A lone histidine sits on a strand of the site studied here, on a DUF600 family protein. The site also takes in tyrosines, small hydrophobic side chains and helices bearing acidic residues.

Target: MASKLRNLFSRLIPAGLVAIAMSAPASAQVAPQNTGQMDGIAREMVNSGKLDNIDWVEVSAIFGIDADGDVVESYGYAYDRSGIPHAVTFLTDAVEQEVKSYREWLKREHRGDFIKMLFQFNRETRRFNADFEYDNPLRWQVTPKNLEKITAELRPNLGSR

Starting minibinder: EEEEEEREEELLLFKLFVEHLKSQFKMFIRKLKKKAKAFKNEKLKKRVIRFLDALEEYFEDFLDSIVKEAEKAQ

All structures here are predicted, and every verdict on binding is computed from their interfaces rather than measured. Each step mutates the running best, which at first is the starting minibinder. Mutated positions belong to the binder and lie in its first helix unless noted.

Problem: Is the L16→M + E19→N variant a weaker or stronger partner for the target?

Solution: Weaker, the prediction says. L16 nestles among target Y77, P85, H86, A87 and L147, while E19 rests on A87. The variant cannot be placed reliably, so neither new side chain has contacts to interpret.

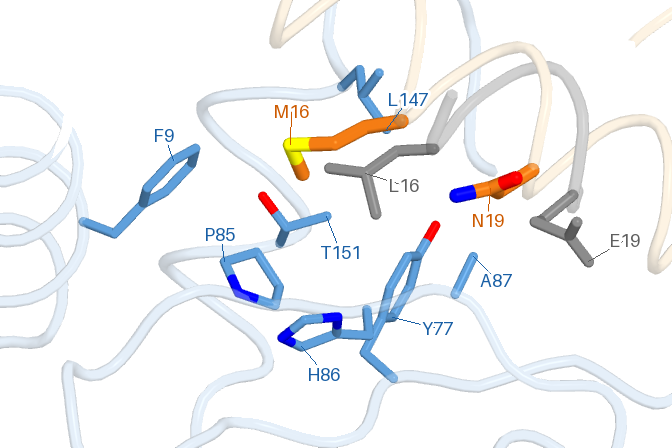
L16→M + E19→N near target Y77, H86, A87 and L147, with old side chains gray, new ones orange and target residues blue. These views use one predicted model apiece and draw its polar contacts as dashes; the text goes by what most predictions agree on, which may be fewer bonds.

Problem: True or false: with H20→R + K26→R, the binder no longer binds as well as the running best.

Solution: True, it is predicted to bind less well. H20 lay against target Y75 and V142, and K26 against T89. A long, charged arginine may suit the histidine's largely hydrophobic surroundings poorly, but the new pose is too uncertain to tell.

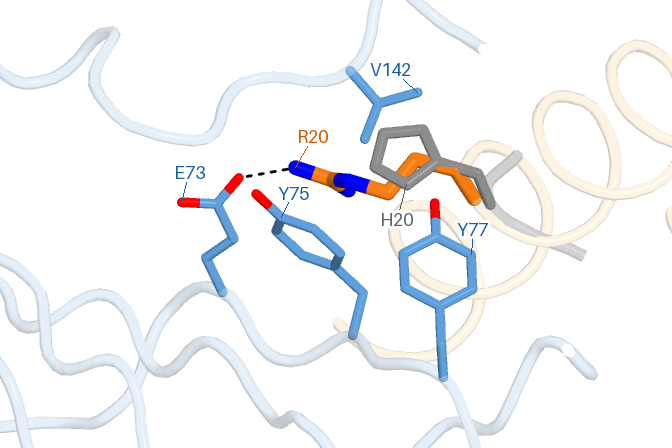
H20→R near target Y75 and V142.

Problem: Say we put E19→W + R30→K into the binder. Gain, loss, or no real change?

Solution: A predicted loss. R30 touched target L91 and formed salt bridges with D93 and E96. Lysine keeps the charge without arginine's broad hydrogen-bonding tip, and tryptophan adds bulk by target A87. Either could matter, and no dependable pose emerges.

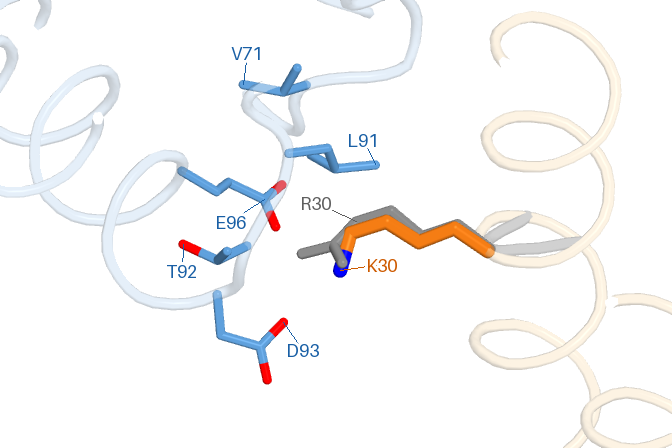
R30→K laid onto the earlier pose, near target L91, D93 and E96.

Problem: Say whether L13→Y + K34→R raises binding.

Solution: It does in the model, and both mutations carry forward. Y13 meets target L147 and E148 as leucine did, perhaps covering more surface with its ring. R34 keeps the lysine's salt bridge to target E96 but drops the one to D70. The contacts alone do not explain the gain.

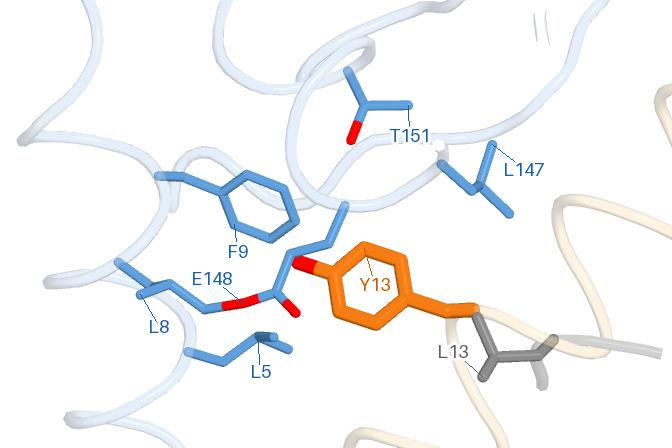
L13→Y near target L147, E148 and T151.

Problem: What verdict would you give F17→P + R30→Y?

Solution: Unfavourable; predicted binding goes down. The binder shifts, and position 17 leaves target T143 and P144 for L147. Y30 still touches target L91 and hydrogen-bonds to D93 and E96, but offers them no positive charge. Proline may also distort the helix.

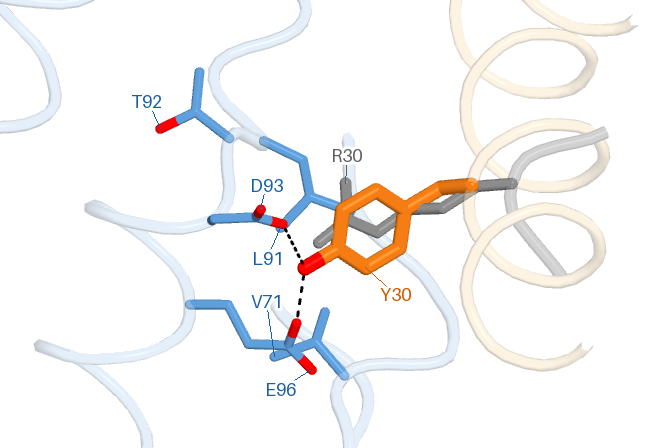
R30→Y near target L91, D93 and E96.

Problem: Does Y13→R + L16→A make a weaker or stronger partner?

Solution: Much weaker, by prediction. Both original residues leaned on target L147, and L16 also covered P85, H86 and A87. Trading a ring for a charge while shrinking the leucine plausibly strips this patch of hydrophobic cover, though the variant's position is unresolved.

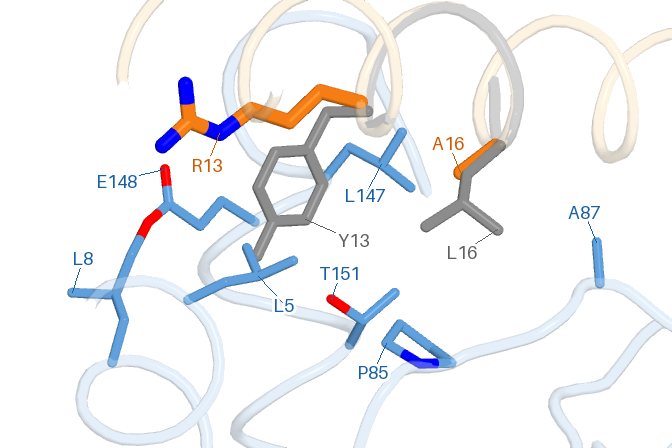
Y13→R + L16→A laid onto the earlier pose, near target P85, A87, L147 and E148.

Problem: True or false: E5→P + L16→Y leaves the binder behind the running best.

Solution: True, and far behind in the model, which finds no convincing pose. E5 had no lasting hold on the target. Tyrosine may be too large for the leucine's place between target P85, A87 and L147, although proline could also unsettle the start of the helix.

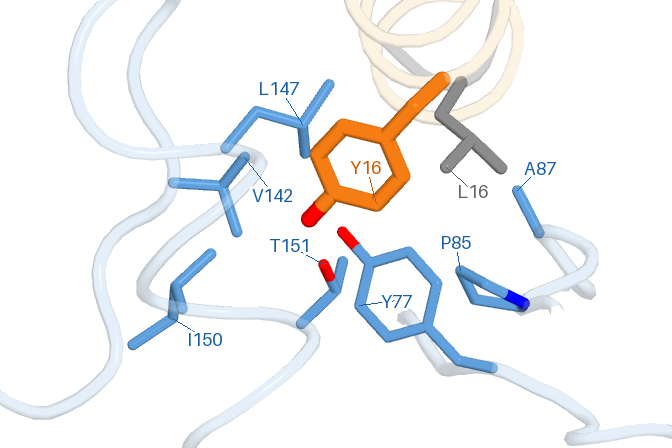
L16→Y laid onto the earlier pose, near target Y77, P85, A87 and L147.

Problem: Suppose we introduce E9→K + V48→I. Gain, loss, or no real change?

Solution: A predicted gain, and both are kept. E9 sat close to a like charge, target E148, whereas K9 forms a salt bridge with it. Binder F17 also picks up target L147. Position 48, in the second helix, stays clear of the target, so the charge reversal is the likelier cause, though it is not tested alone.

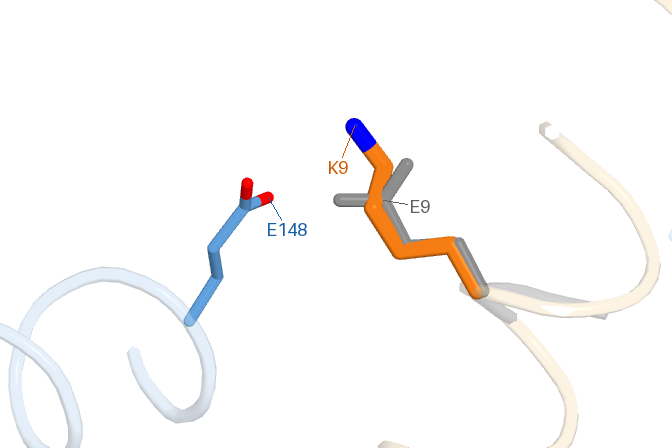
E9→K beside target E148, with the old binder laid onto the new pose.

Problem: Say whether L16→Y + E19→K raises binding.

Solution: It doesn't; predicted binding falls sharply, and no trustworthy pose remains. Tyrosine at 16 has now fared badly with different companions, which supports crowding around target Y77, A87 and L147. The charge reversal at 19, next to A87, may contribute.

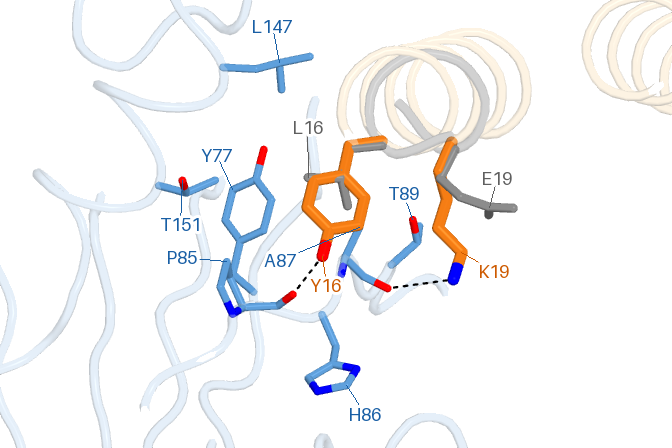
L16→Y + E19→K near target Y77, H86, A87 and L147.

Problem: How would you judge F17→M + S23→G?

Solution: Neutral; predicted binding is about flat, and the running best stands. M17 retains target T143, P144 and L147 while losing target F9, suggesting that a flexible hydrophobic chain can stand in for the ring. G23 gives up the serine's hydrogen bond to target T89 and only grazes that residue.

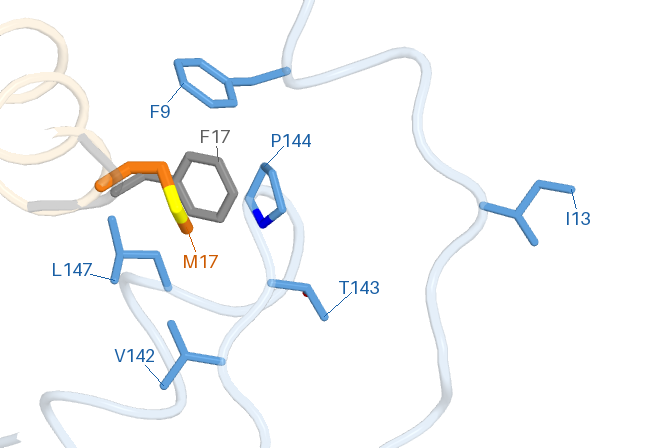
F17→M near target F9, T143, P144 and L147.

Problem: Is Y13→M + F14→W a weaker or stronger partner?

Solution: Weaker, the model suggests. M13 still reaches target L147 and E148, but W14 loses the phenylalanine's contact with target F9. That loss or the missing ring at 13 could be responsible.

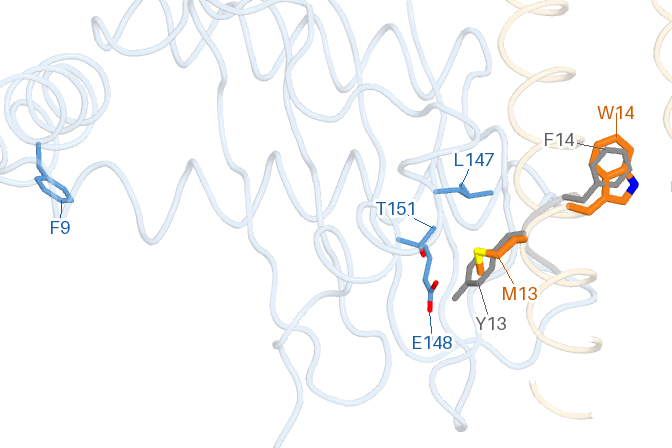
Y13→M + F14→W near target F9, L147 and E148.

Problem: True or false: with K26→W + M27→V, the binder no longer matches the running best.

Solution: False; it is predicted to bind better, and both mutations carry forward. K26 only brushed target T89, whereas W26 lies across T89 and L91. V27 keeps target V72 and L91, exchanging V71 and E73 for S74. Binder S23 gains a hydrogen bond to the target's S74 backbone, although binder R34 now approaches a like charge, target K100. A broad ring beside a compact side chain may seat the helix more snugly.

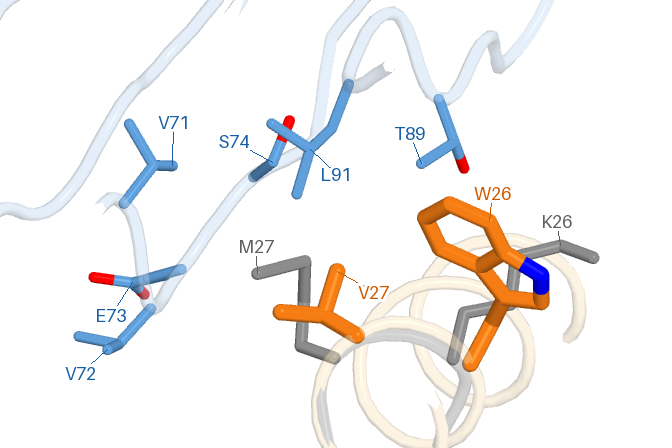
K26→W + M27→V near target V72, S74, T89 and L91.

Problem: Say we make L16→M + V27→I. Gain, loss, or no real change?

Solution: A computed loss. M16 reaches target Y77 but lets go of H86 and A87. I27 adds target E73, and binder R34 moves away from target K100 and gains a salt bridge to D93. Those apparent benefits leave the altered fit at 16 as the likelier cause.

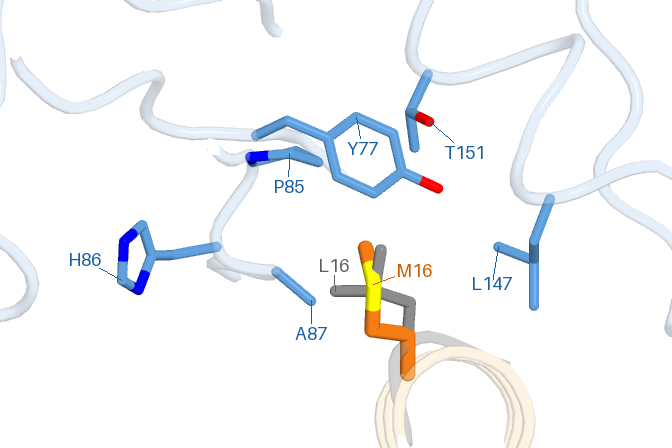
L16→M near target Y77, H86, A87 and L147.

Problem: Say whether H20→I + S23→A raises binding.

Solution: It doesn't; it lowers predicted binding greatly. I20 adds target Y77 and A87 to Y75 and V142, and binder Y13 reaches target T151, but binder L16 loses L147. A23 cannot make the serine's hydrogen bonds to target T89 and the S74 backbone. Glycine at 23 was tolerated before the S74 bond appeared, so that bond or the histidine may matter more than the link to T89.

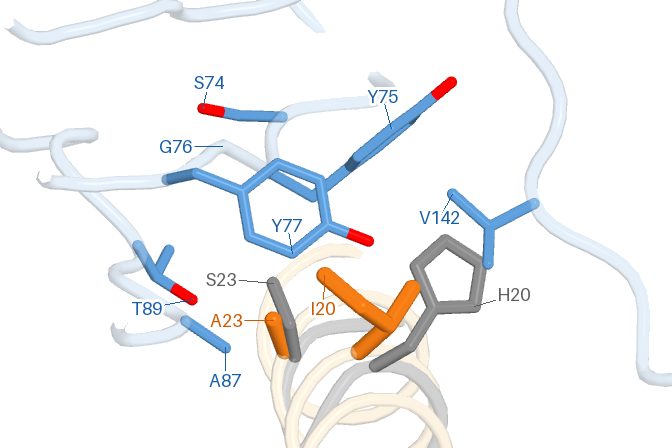
H20→I + S23→A near target S74, Y75, T89 and V142.

Problem: What is your verdict on L12→K + L16→I?

Solution: Unfavourable; modelled binding drops. L12 rested against target I84, which K12 scarcely reaches. I16 keeps target L147 and gains Y77 but loses P85, H86 and A87. Both mutations thus loosen contact with the same target strand.

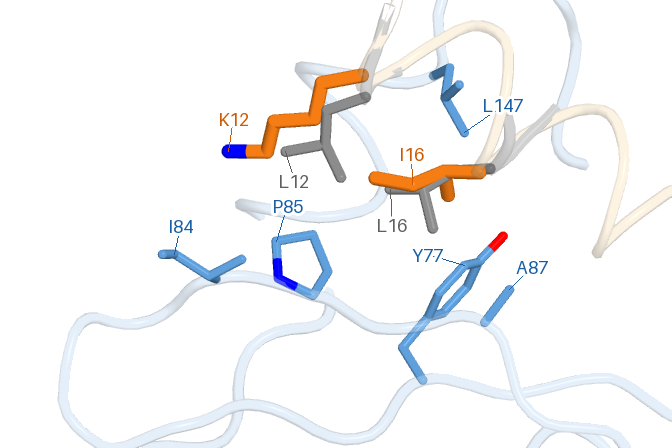
L12→K + L16→I near target I84, P85, A87 and L147, with the old binder laid onto the new pose.

Problem: Does E19→Q + R30→G give a weaker or stronger partner?

Solution: Far weaker, as predicted here. Q19 stays on target A87, but G30 gives up L91 and the salt bridges to D93 and E96. The binder shifts, and its S23 touches target Y75 while losing the S74 bond. Losing the arginine probably frees an anchor, and glycine may also weaken the helix.

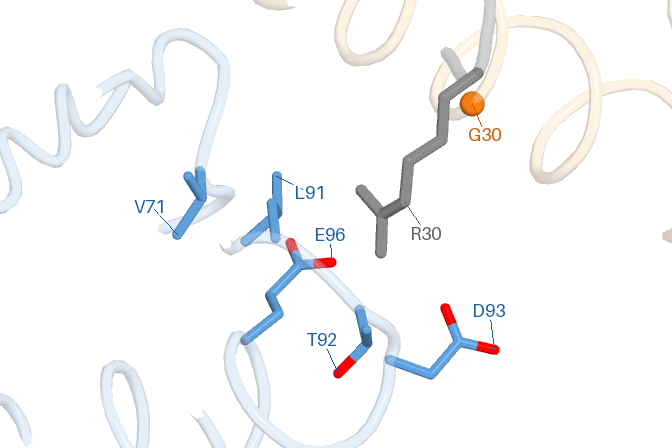
R30→G near target L91, D93 and E96.

Problem: True or false: with K15→Q + L16→I, binding falls short of the running best.

Solution: True, according to the model. Position 15 has no stable target contact in either form. I16 again gains target Y77 and loses H86 and A87, and binder S23 loses its S74 bond. Isoleucine branches closer to the backbone than leucine, so shape probably matters here as well as size.

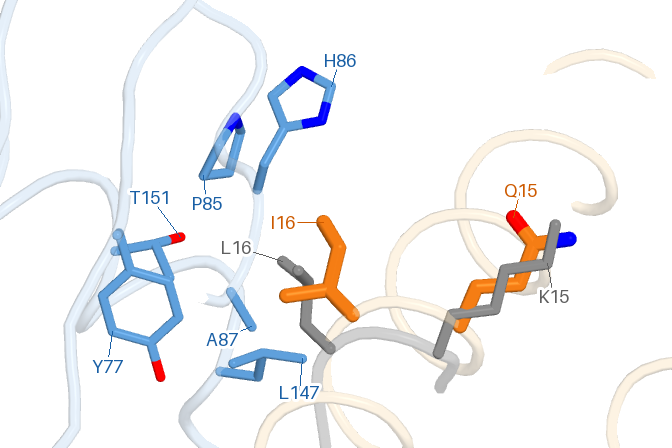
K15→Q + L16→I near target Y77, H86, A87 and L147.

Problem: Suppose we try R7→K + L12→K. Gain, loss, or no real change?

Solution: A predicted loss. Position 7 stays off the target, while K12 lets go of target I84 and binder F17 loses target L147. A charged side chain appears to be a poor substitute for leucine against this hydrophobic residue.

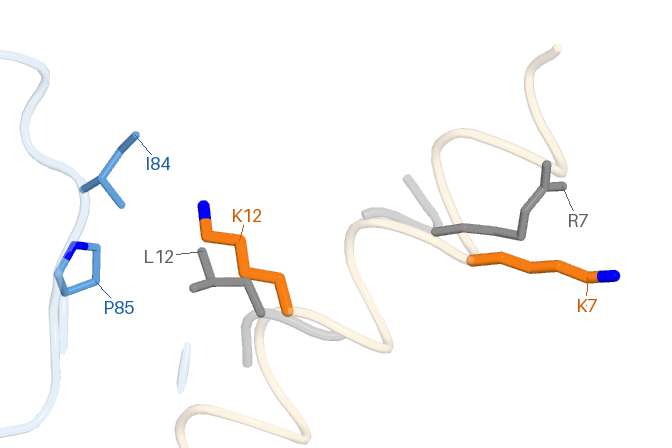
R7→K + L12→K near target I84 and P85.

The overall best comes from step 12 and carries E9→K + L13→Y + K26→W + M27→V + K34→R + V48→I. Its interface is modelled with confidence, and it is predicted to bind far better than the start.

Final minibinder: EEEEEEREKELLYFKLFVEHLKSQFWVFIRKLKRKAKAFKNEKLKKRIIRFLDALEEYFEDFLDSIVKEAEKAQ

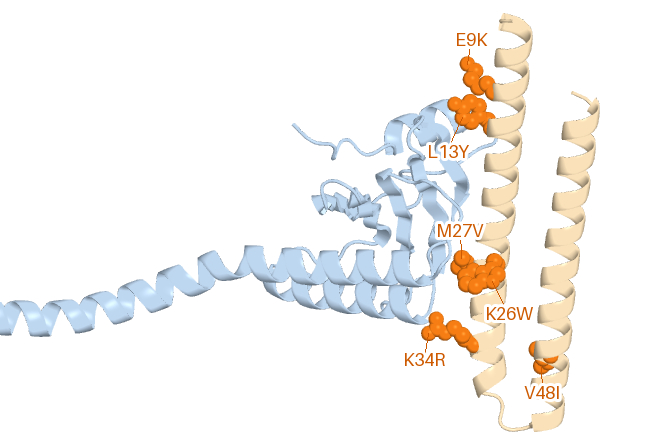
The final complex, with the target pale blue, the binder pale orange and side chains that differ from the start as orange spheres.

The predictions favor a helix with hydrophobic side chains along its middle and positive charges toward either end, though paired mutations leave individual contributions uncertain. The favored hydrophobic set is L12 on target I84, Y13 on L147 and E148, L16 against P85, H86, A87 and L147, and phenylalanine or perhaps methionine at 17 by T143 and P144. Further along, the models prefer H20 on target Y75 and V142, S23 bonding to S74 and T89, a broad W26 over T89 and L91, and a compact V27 by V72. The favored charges are K9 facing target E148, R30 bridging D93 and E96, and R34 beside E96.

The predictions argue against an acid facing target E148, lysine at 12, proline in the contact helix, and replacing L16, H20 or R30. Every variant that changes binder E19 also scores lower, but each carries a mutation at 16 or 30 too, so what that position needs remains open.